Mutating a minibinder against a DUF302 domain-containing protein

The target is a DUF302 domain-containing protein from Actinomycetes.

Target sequence, possibly a single domain of the protein: MDVGIGTYTAMGFDEAVEATREALADRGFGILHEIDLTATLKKKIDKDIERVLILGACNPGFAGEAFDVSKEVALMLPCNVVVRESSGGCVIEAQNPALLAQVISGGLQDMADELSAQMRSMMKDLTR

Starting binder sequence: SVTNEEMIEFLRGFIRDNNQIIGYFQELIAAIEGDPATAGDEDDQRDLAIIKSSLATNQGKVRFYERLLAEYQRAARAAS

Folding the sequences together gives this model.
């Protein structure tokens, strides 16, 4: 079992970020916040790092259904989606939502499997 | 079905990955708070509030996973 779901893409960073936003939106995920690690560290302390953006994403339909089964689902939301430069392209990673079924007892397996399938489908579309 | 040993490794990996995210947020907070211009910048104050909230959420996740890890470690010892 993999802890994370991710891919590598040959897209440049700005293109990878936009494709990730679109892929999340296509699957019903809202983006609650974006945290630009690289731009902030450069501006505030003149530190240069690889480009990294952290997206806080939530699918309200799945969240609503999961809350009906278990209030503990709040401990797993929102999902972090990280886009970072690597090896001439980008790595895009999200935590594996199947963890919901493994750490919260009850009838969450079908929802966790569906959420994992959505993330894997997103990563497949982003692999370019 | 997942064994206790497999769950232990899964939880260790999840804790490690969340701690990396926590590290990013702590570095951002230090950088923003360390800049004298932050106090008068509304965008910086909004970003700081978001990052602090995200930090607290991810720290809560780690504490929860650490509790579960201890339970699975005890179960694995009892089964040996």
């Amino acid at each position: 079992m993999d802890v994370g779901i991710g891919t590598y893409t040959a897209m440049g960073f700005d293109e990878a970020v936009e494709a990730t936003r679109e892929a999340l939106a296509d699957r019903g995920f809202g983006i609650l916040h974006e945290i630009d690690l690289t731009a902030t560290l450069k501006k505030k302390i003149d530190k240069d790092i690889e480009r990294v953006l952290i997206l806080g994403a939530c699918n309200p339909g799945f969240a609503g259904e999961a809350f009906d089964v278990s209030k503990e689902v709040a401990l797993m939301l929102p999902c972090n989606v990280v886009v970072r430069e690597s090896s001439g392209g980008c790595v895009i990673e999200a935590q594996n939502p199947a963890l919901l079924a493994q750490v919260i007892s009850g009838g969450l397996q079908d929802m966790a499997d569906e959420l994992s399938a959505q993330m894997r489908s997103m990563m497949k579309d982003l692999t370019r | 079905s997942v064994t206790n040993e497999e769950m232990i490794e899964f939880l260790r990996g999840f804790i490690r990955d969340n701690n990396q995210i926590i590290g990013y947020f702590q570095e951002l907070i230090a950088a923003i708070e360390g800049d004298p211009a932050t106090a008068g910048d509304e965008d910086d104050q909004r970003d700081l509030a978001i990052i602090k909230s995200s930090l607290a959420t991810n720290q809560g996740k780690v504490r929860f996973y650490e509790r579960l890890l201890a339970e699975y470690q005890r179960a694995a010892r009892a089964a040996s």

All structures and binding effects described here are model predictions, and experiments might show something different.

The first mutant changes binder Thr38 to Gln, and the modelled interface deteriorates sharply. Thr38, in the binder's second helix, hydrogen bonds to target Lys44. Glutamine can also form hydrogen bonds, but its polar group lies farther from the backbone and may be out of position. The mutant cannot be placed reliably on the target, so this is only an inference.

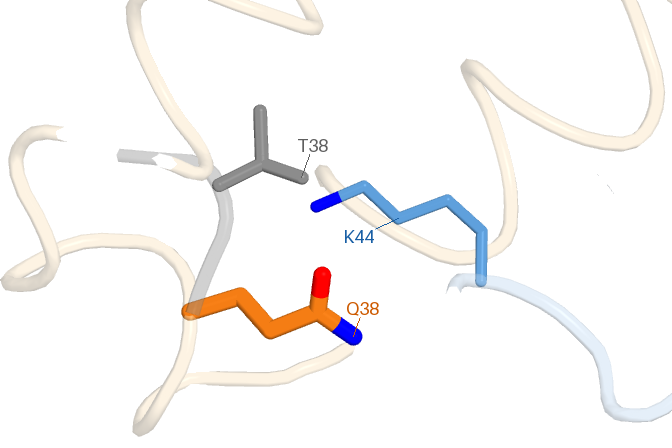
Binder Thr38 to Gln beside target Lys44, with the old side chain gray, the new one orange and the target's residues blue. The close-ups each come from a single predicted structure, whose polar contacts are dashed; some don't hold up in repeat predictions, and the text doesn't count them.

Changing Ser54 to Met, in the binder's third helix, is computed to be highly unfavorable. The small serine only grazes target His33 and Ile35, both in a strand. No dependable binding geometry emerges with methionine, perhaps because there is too little room for it. A light contact need not mean that there is space to fill.

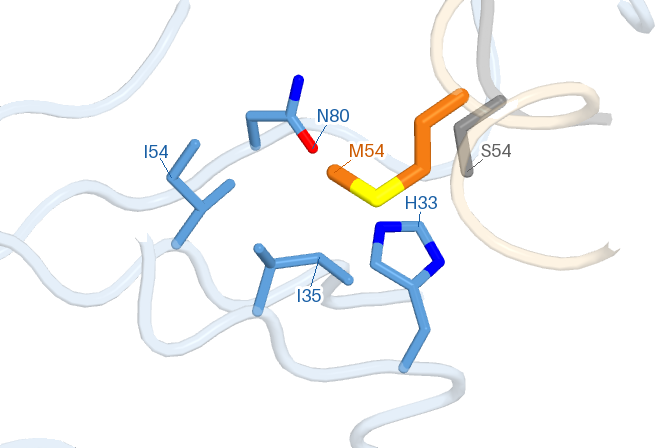
Binder Ser54 to Met, with target His33, Ile35, Ile54 and Asn80.

With binder Lys61 changed to Leu, the modelled interface deteriorates greatly. This third-helix lysine rests against target Leu75 and Met76 and hydrogen bonds to the backbone of target Pro78. The mutant's placement is uncertain, but leucine has no side-chain donor for that bond, which may account for some of the loss.

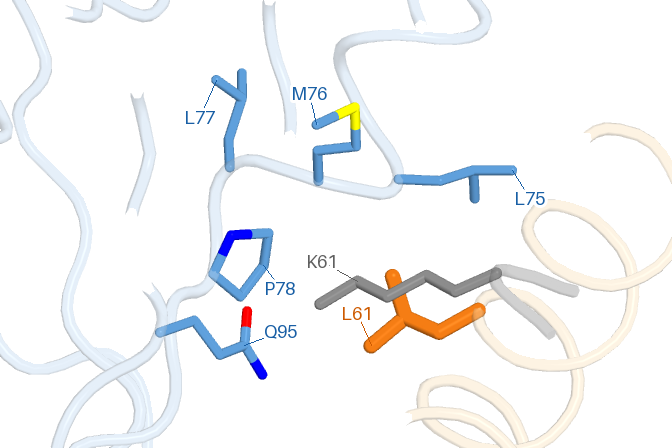
Binder Lys61 to Leu, with target Leu75, Met76 and Pro78.

Binder Thr38 to Tyr is computed to be unfavorable, though less so than glutamine. The prediction is too uncertain to say what becomes of the hydrogen bond to target Lys44. Both substitutions suggest that a short polar side chain suits this position, although size alone cannot explain why the bulkier tyrosine does less harm.

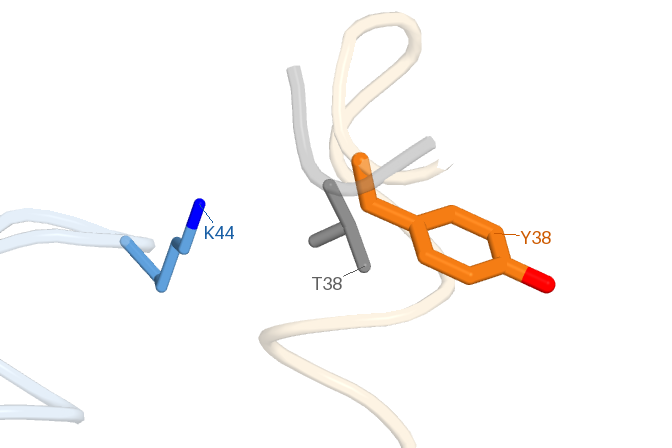
Binder Thr38 to Tyr, with target Lys44.

On changing binder Ile51 to Gln, the modelled interface deteriorates. From the third helix, isoleucine makes a hydrophobic contact with target Ile35, whereas the mutant has no well-defined position on the target. A polar amide is probably a poor partner for this nonpolar surface.

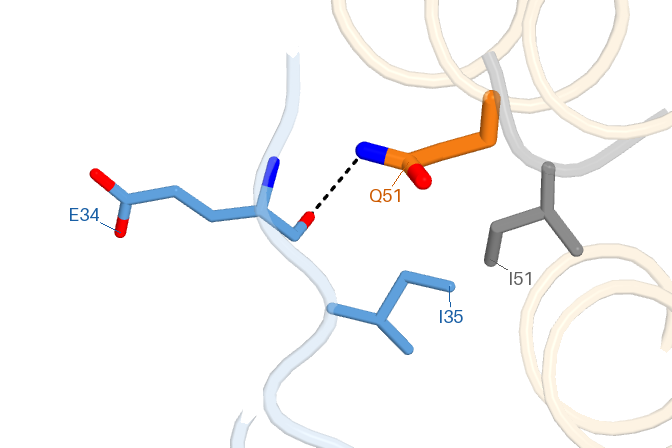
Binder Ile51 to Gln, with target Glu34 and Ile35.

Binder Phe14 to Trp leaves the modelled interface about as good as before. The first-helix phenylalanine lies against target Val3, Gln95 and Leu99, while tryptophan meets target Asn96 instead. Elsewhere, binder Arg67 gains a salt bridge with target Glu72, and binder Tyr65 loses contact with target Leu99. These changes may offset one another, and the mutation is not kept.

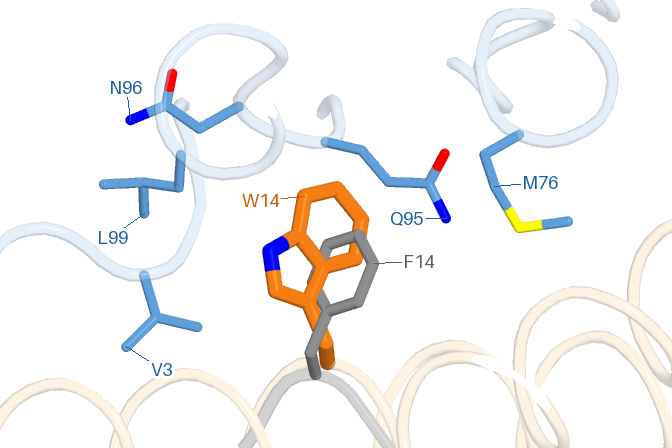
Binder Phe14 to Trp, with target Val3, Gln95, Asn96 and Leu99.

Mutating Asn58 to Val, in the binder's third helix, is computed to be strongly unfavorable. Asparagine hydrogen bonds to Asn80 in a target strand, a pairing that valine's hydrocarbon side chain cannot reproduce. That is a plausible cause, though the mutant yields no trustworthy complex to inspect. The starting sequence remains the best design so far.

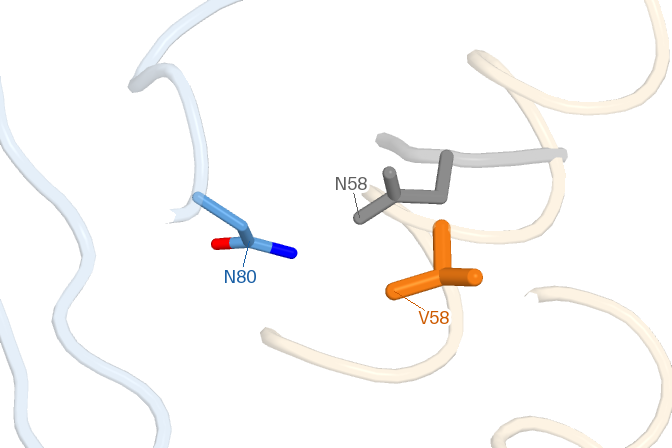
Binder Asn58 to Val, with target Asn80.

With binder Asn18 changed to Thr, the modelled interface improves. Either residue hydrogen bonds from the first helix to target Gln95, so the contacts that change lie elsewhere. Binder Asp41 and Arg67 gain salt bridges with target Lys43 and Glu72, respectively, and binder Ser54 gains a hydrogen bond to target His33, while binder Tyr65 loses contact with target Leu99. The shorter threonine may let the binder settle a little differently while keeping its polar partner. The mutation is carried forward.

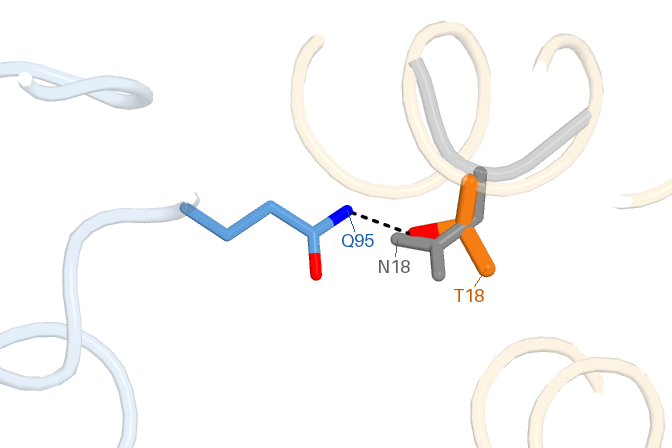
Binder Asn18 to Thr, with target Gln95.

On this new background, binder Lys61 to Thr is computed to be unfavorable. Threonine still touches target Met76 but lacks the hydrogen bond to the backbone of target Pro78. Together with the leucine mutant, this suggests that the position needs both a donor and the length to deliver it. Lysine stays.

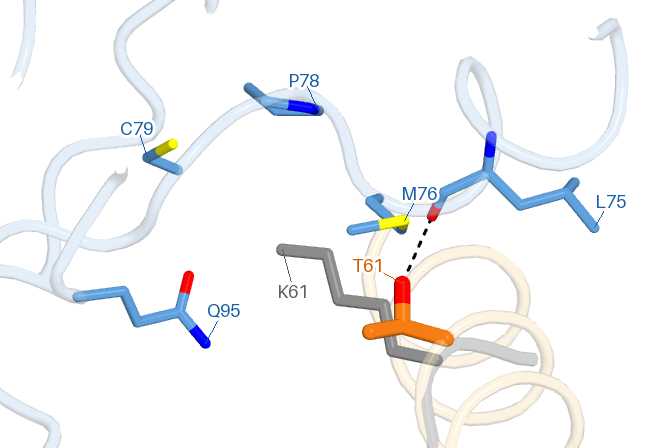
Binder Lys61 to Thr, with target Leu75, Met76 and Pro78.

Changing Phe64 to Leu, in the binder's third helix, is computed to be roughly neutral. Leucine keeps the contacts with target Glu72 and Met76 and adds target Val103, so an aromatic ring seems dispensable here. Among other shifts, target Gln95 trades its hydrogen bond with binder Thr18 for one with binder Asn58, and binder Lys61 gains one to the backbone of target Met76. The rearrangement brings no clear benefit, and phenylalanine is retained.

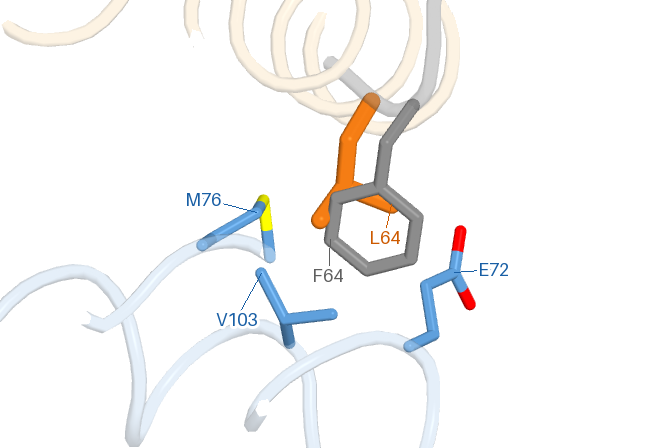
Binder Phe64 to Leu, with target Glu72, Met76 and Val103.

Binder Phe10 to Ile is computed to be favorable. In the first helix, phenylalanine contacts target Met1, Val3 and Leu99, and isoleucine exchanges Val3 for Val103 while keeping the other two. Binder Leu11 now also reaches target Val103, and binder Arg16 hydrogen bonds to the backbone of target Met1. A more compact hydrophobic side chain may seat the helix better, apparently enough to outweigh bringing binder Asp17 near the like charge of target Asp2. The best design so far now carries Ile10 and Thr18.

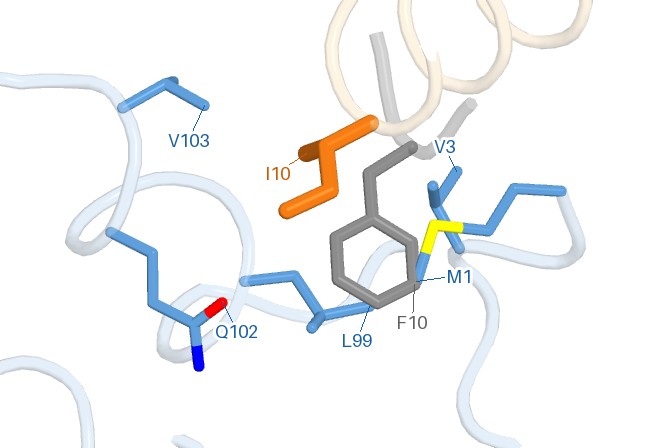
Binder Phe10 to Ile, with target Met1, Val3, Leu99 and Val103.

After binder Tyr72 is changed to Leu, the modelled interface is neither clearly better nor worse. Late in the third helix, tyrosine leans on target Val103 and hydrogen bonds to its backbone. Leucine makes no lasting contact with the target, and binder Met7 also parts from target Gln102. The contacts do not explain why these losses cost so little. The mutation is not kept.

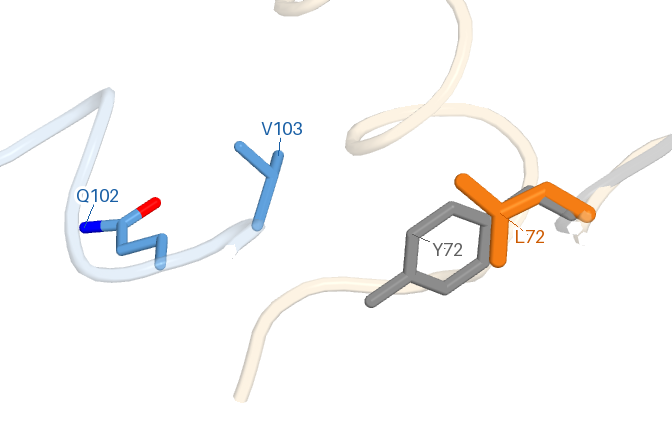
Binder Tyr72 to Leu, with target Gln102 and Val103.

When binder Met7 is mutated to Gly, the modelled interface improves. Methionine, early in the first helix, lies against target Gln102 and Val103, whereas glycine only brushes Val103. No contact is gained and glycine usually makes helices less stable, so the reason is unclear. Removing the side chain may relieve crowding against the target's helix. Gly7 joins Ile10 and Thr18 in the best design so far.

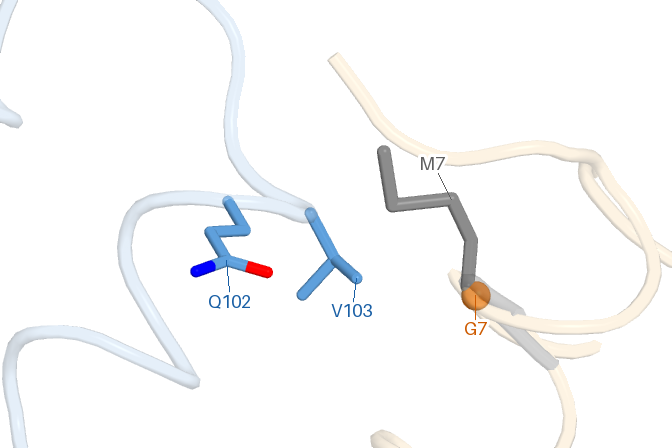
Binder Met7 to Gly, with target Gln102 and Val103.

Binder Thr18 to Phe makes the modelled interface deteriorate. The ring touches target Gln95 but cannot supply threonine's hydrogen bond, and neighboring binder Asp17 loses its own contact with that glutamine. Across asparagine, threonine and phenylalanine, the position appears to prefer a compact side chain that can pair with the target's amide. Threonine stays.

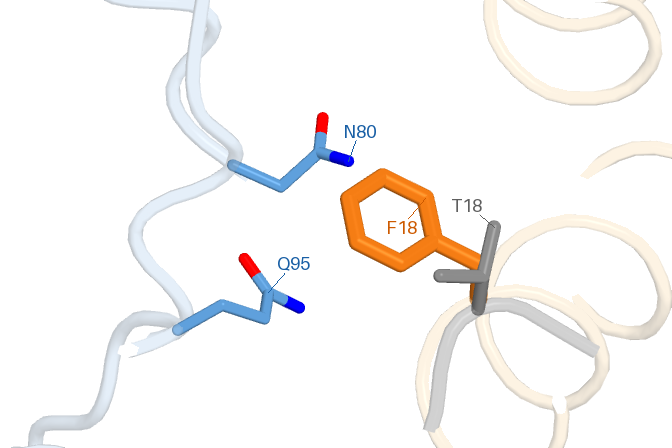
Binder Thr18 to Phe, with target Asn80 and Gln95.

Mutating Arg16 to Met, in the binder's first helix, is computed to make little difference. The hydrogen bond to the backbone of target Met1 disappears, and methionine finds no persistent partner. A bond to the end of a chain, which is often mobile and exposed to water, may simply be worth little. Arginine is retained.

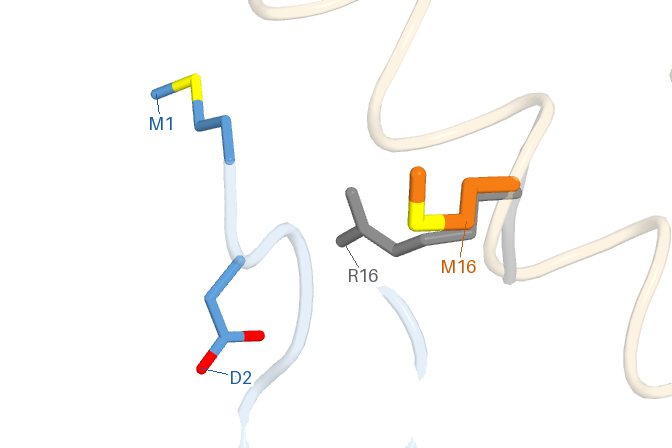
Binder Arg16 to Met, with target Met1 and Asp2.

With binder Phe14 changed to Asp, the modelled interface deteriorates severely. In the best design so far, the ring nestles against target Val3, Gln95, Leu99 and Leu100, while aspartate only skims target Gln95 and Asn96. Binder Ile10 and Leu11 also lose target Val103, and binder Asp17 loses target Val3. A short, charged side chain probably cannot fill this largely nonpolar site and is costly to remove from water, which fits the earlier tolerance of tryptophan. The mutation is discarded.

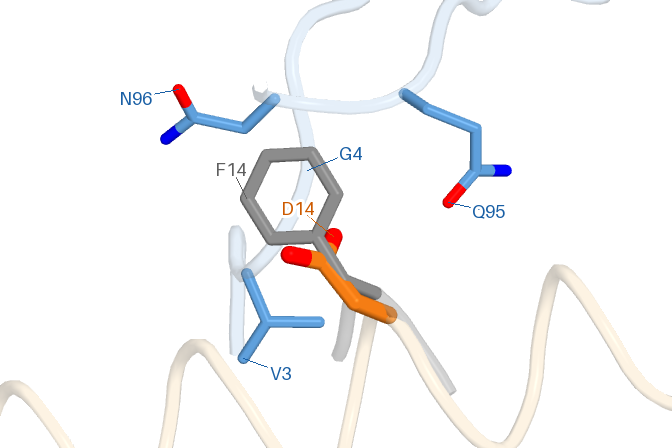
Binder Phe14 to Asp, with the old binder laid onto the new pose beside target Val3, Gly4, Gln95 and Asn96.

The best design overall combines Met7 to Gly, Phe10 to Ile and Asn18 to Thr. Its interface is predicted with confidence and is computed to be far more favorable than that of the starting binder.

Final binder sequence: SVTNEEGIEILRGFIRDTNQIIGYFQELIAAIEGDPATAGDEDDQRDLAIIKSSLATNQGKVRFYERLLAEYQRAARAAS

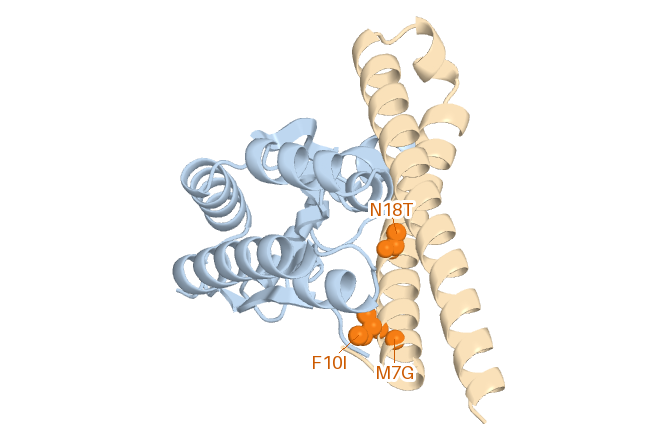
The whole final complex, with the target pale blue, the binder pale orange and the side chains that differ from the start as orange spheres.

Against this target, the predictions favor a binder whose first helix covers the nonpolar surface formed by target Met1, Val3, Leu99, Leu100 and Val103. That calls for a large aromatic residue at binder position 14, isoleucine over phenylalanine at 10, and glycine over methionine at 7. Farther along, binder Tyr24, Phe25 and Leu28, which are not varied here, join binder Ile51 on a second hydrophobic patch around target Ile35, Leu37, Leu41 and Ile54.

The predictions also favor polar side chains whose reach matches their partners: binder Thr18 for target Gln95, binder Thr38 for target Lys44, binder Ser54 for target His33, binder Asn58 for target Asn80, and binder Lys61 for the backbone of target Pro78. Acidic binder residues face target Lys43, Lys44 and Lys47, although no mutant tests their contribution. Binder positions 16, 64 and 72 each tolerate the one substitution tried. The changes to avoid in the binder, as modelled, are longer side chains at 38 and 54, aspartate at 14, a polar amide at 51, and replacements that give up the hydrogen bonds at 18, 58 and 61.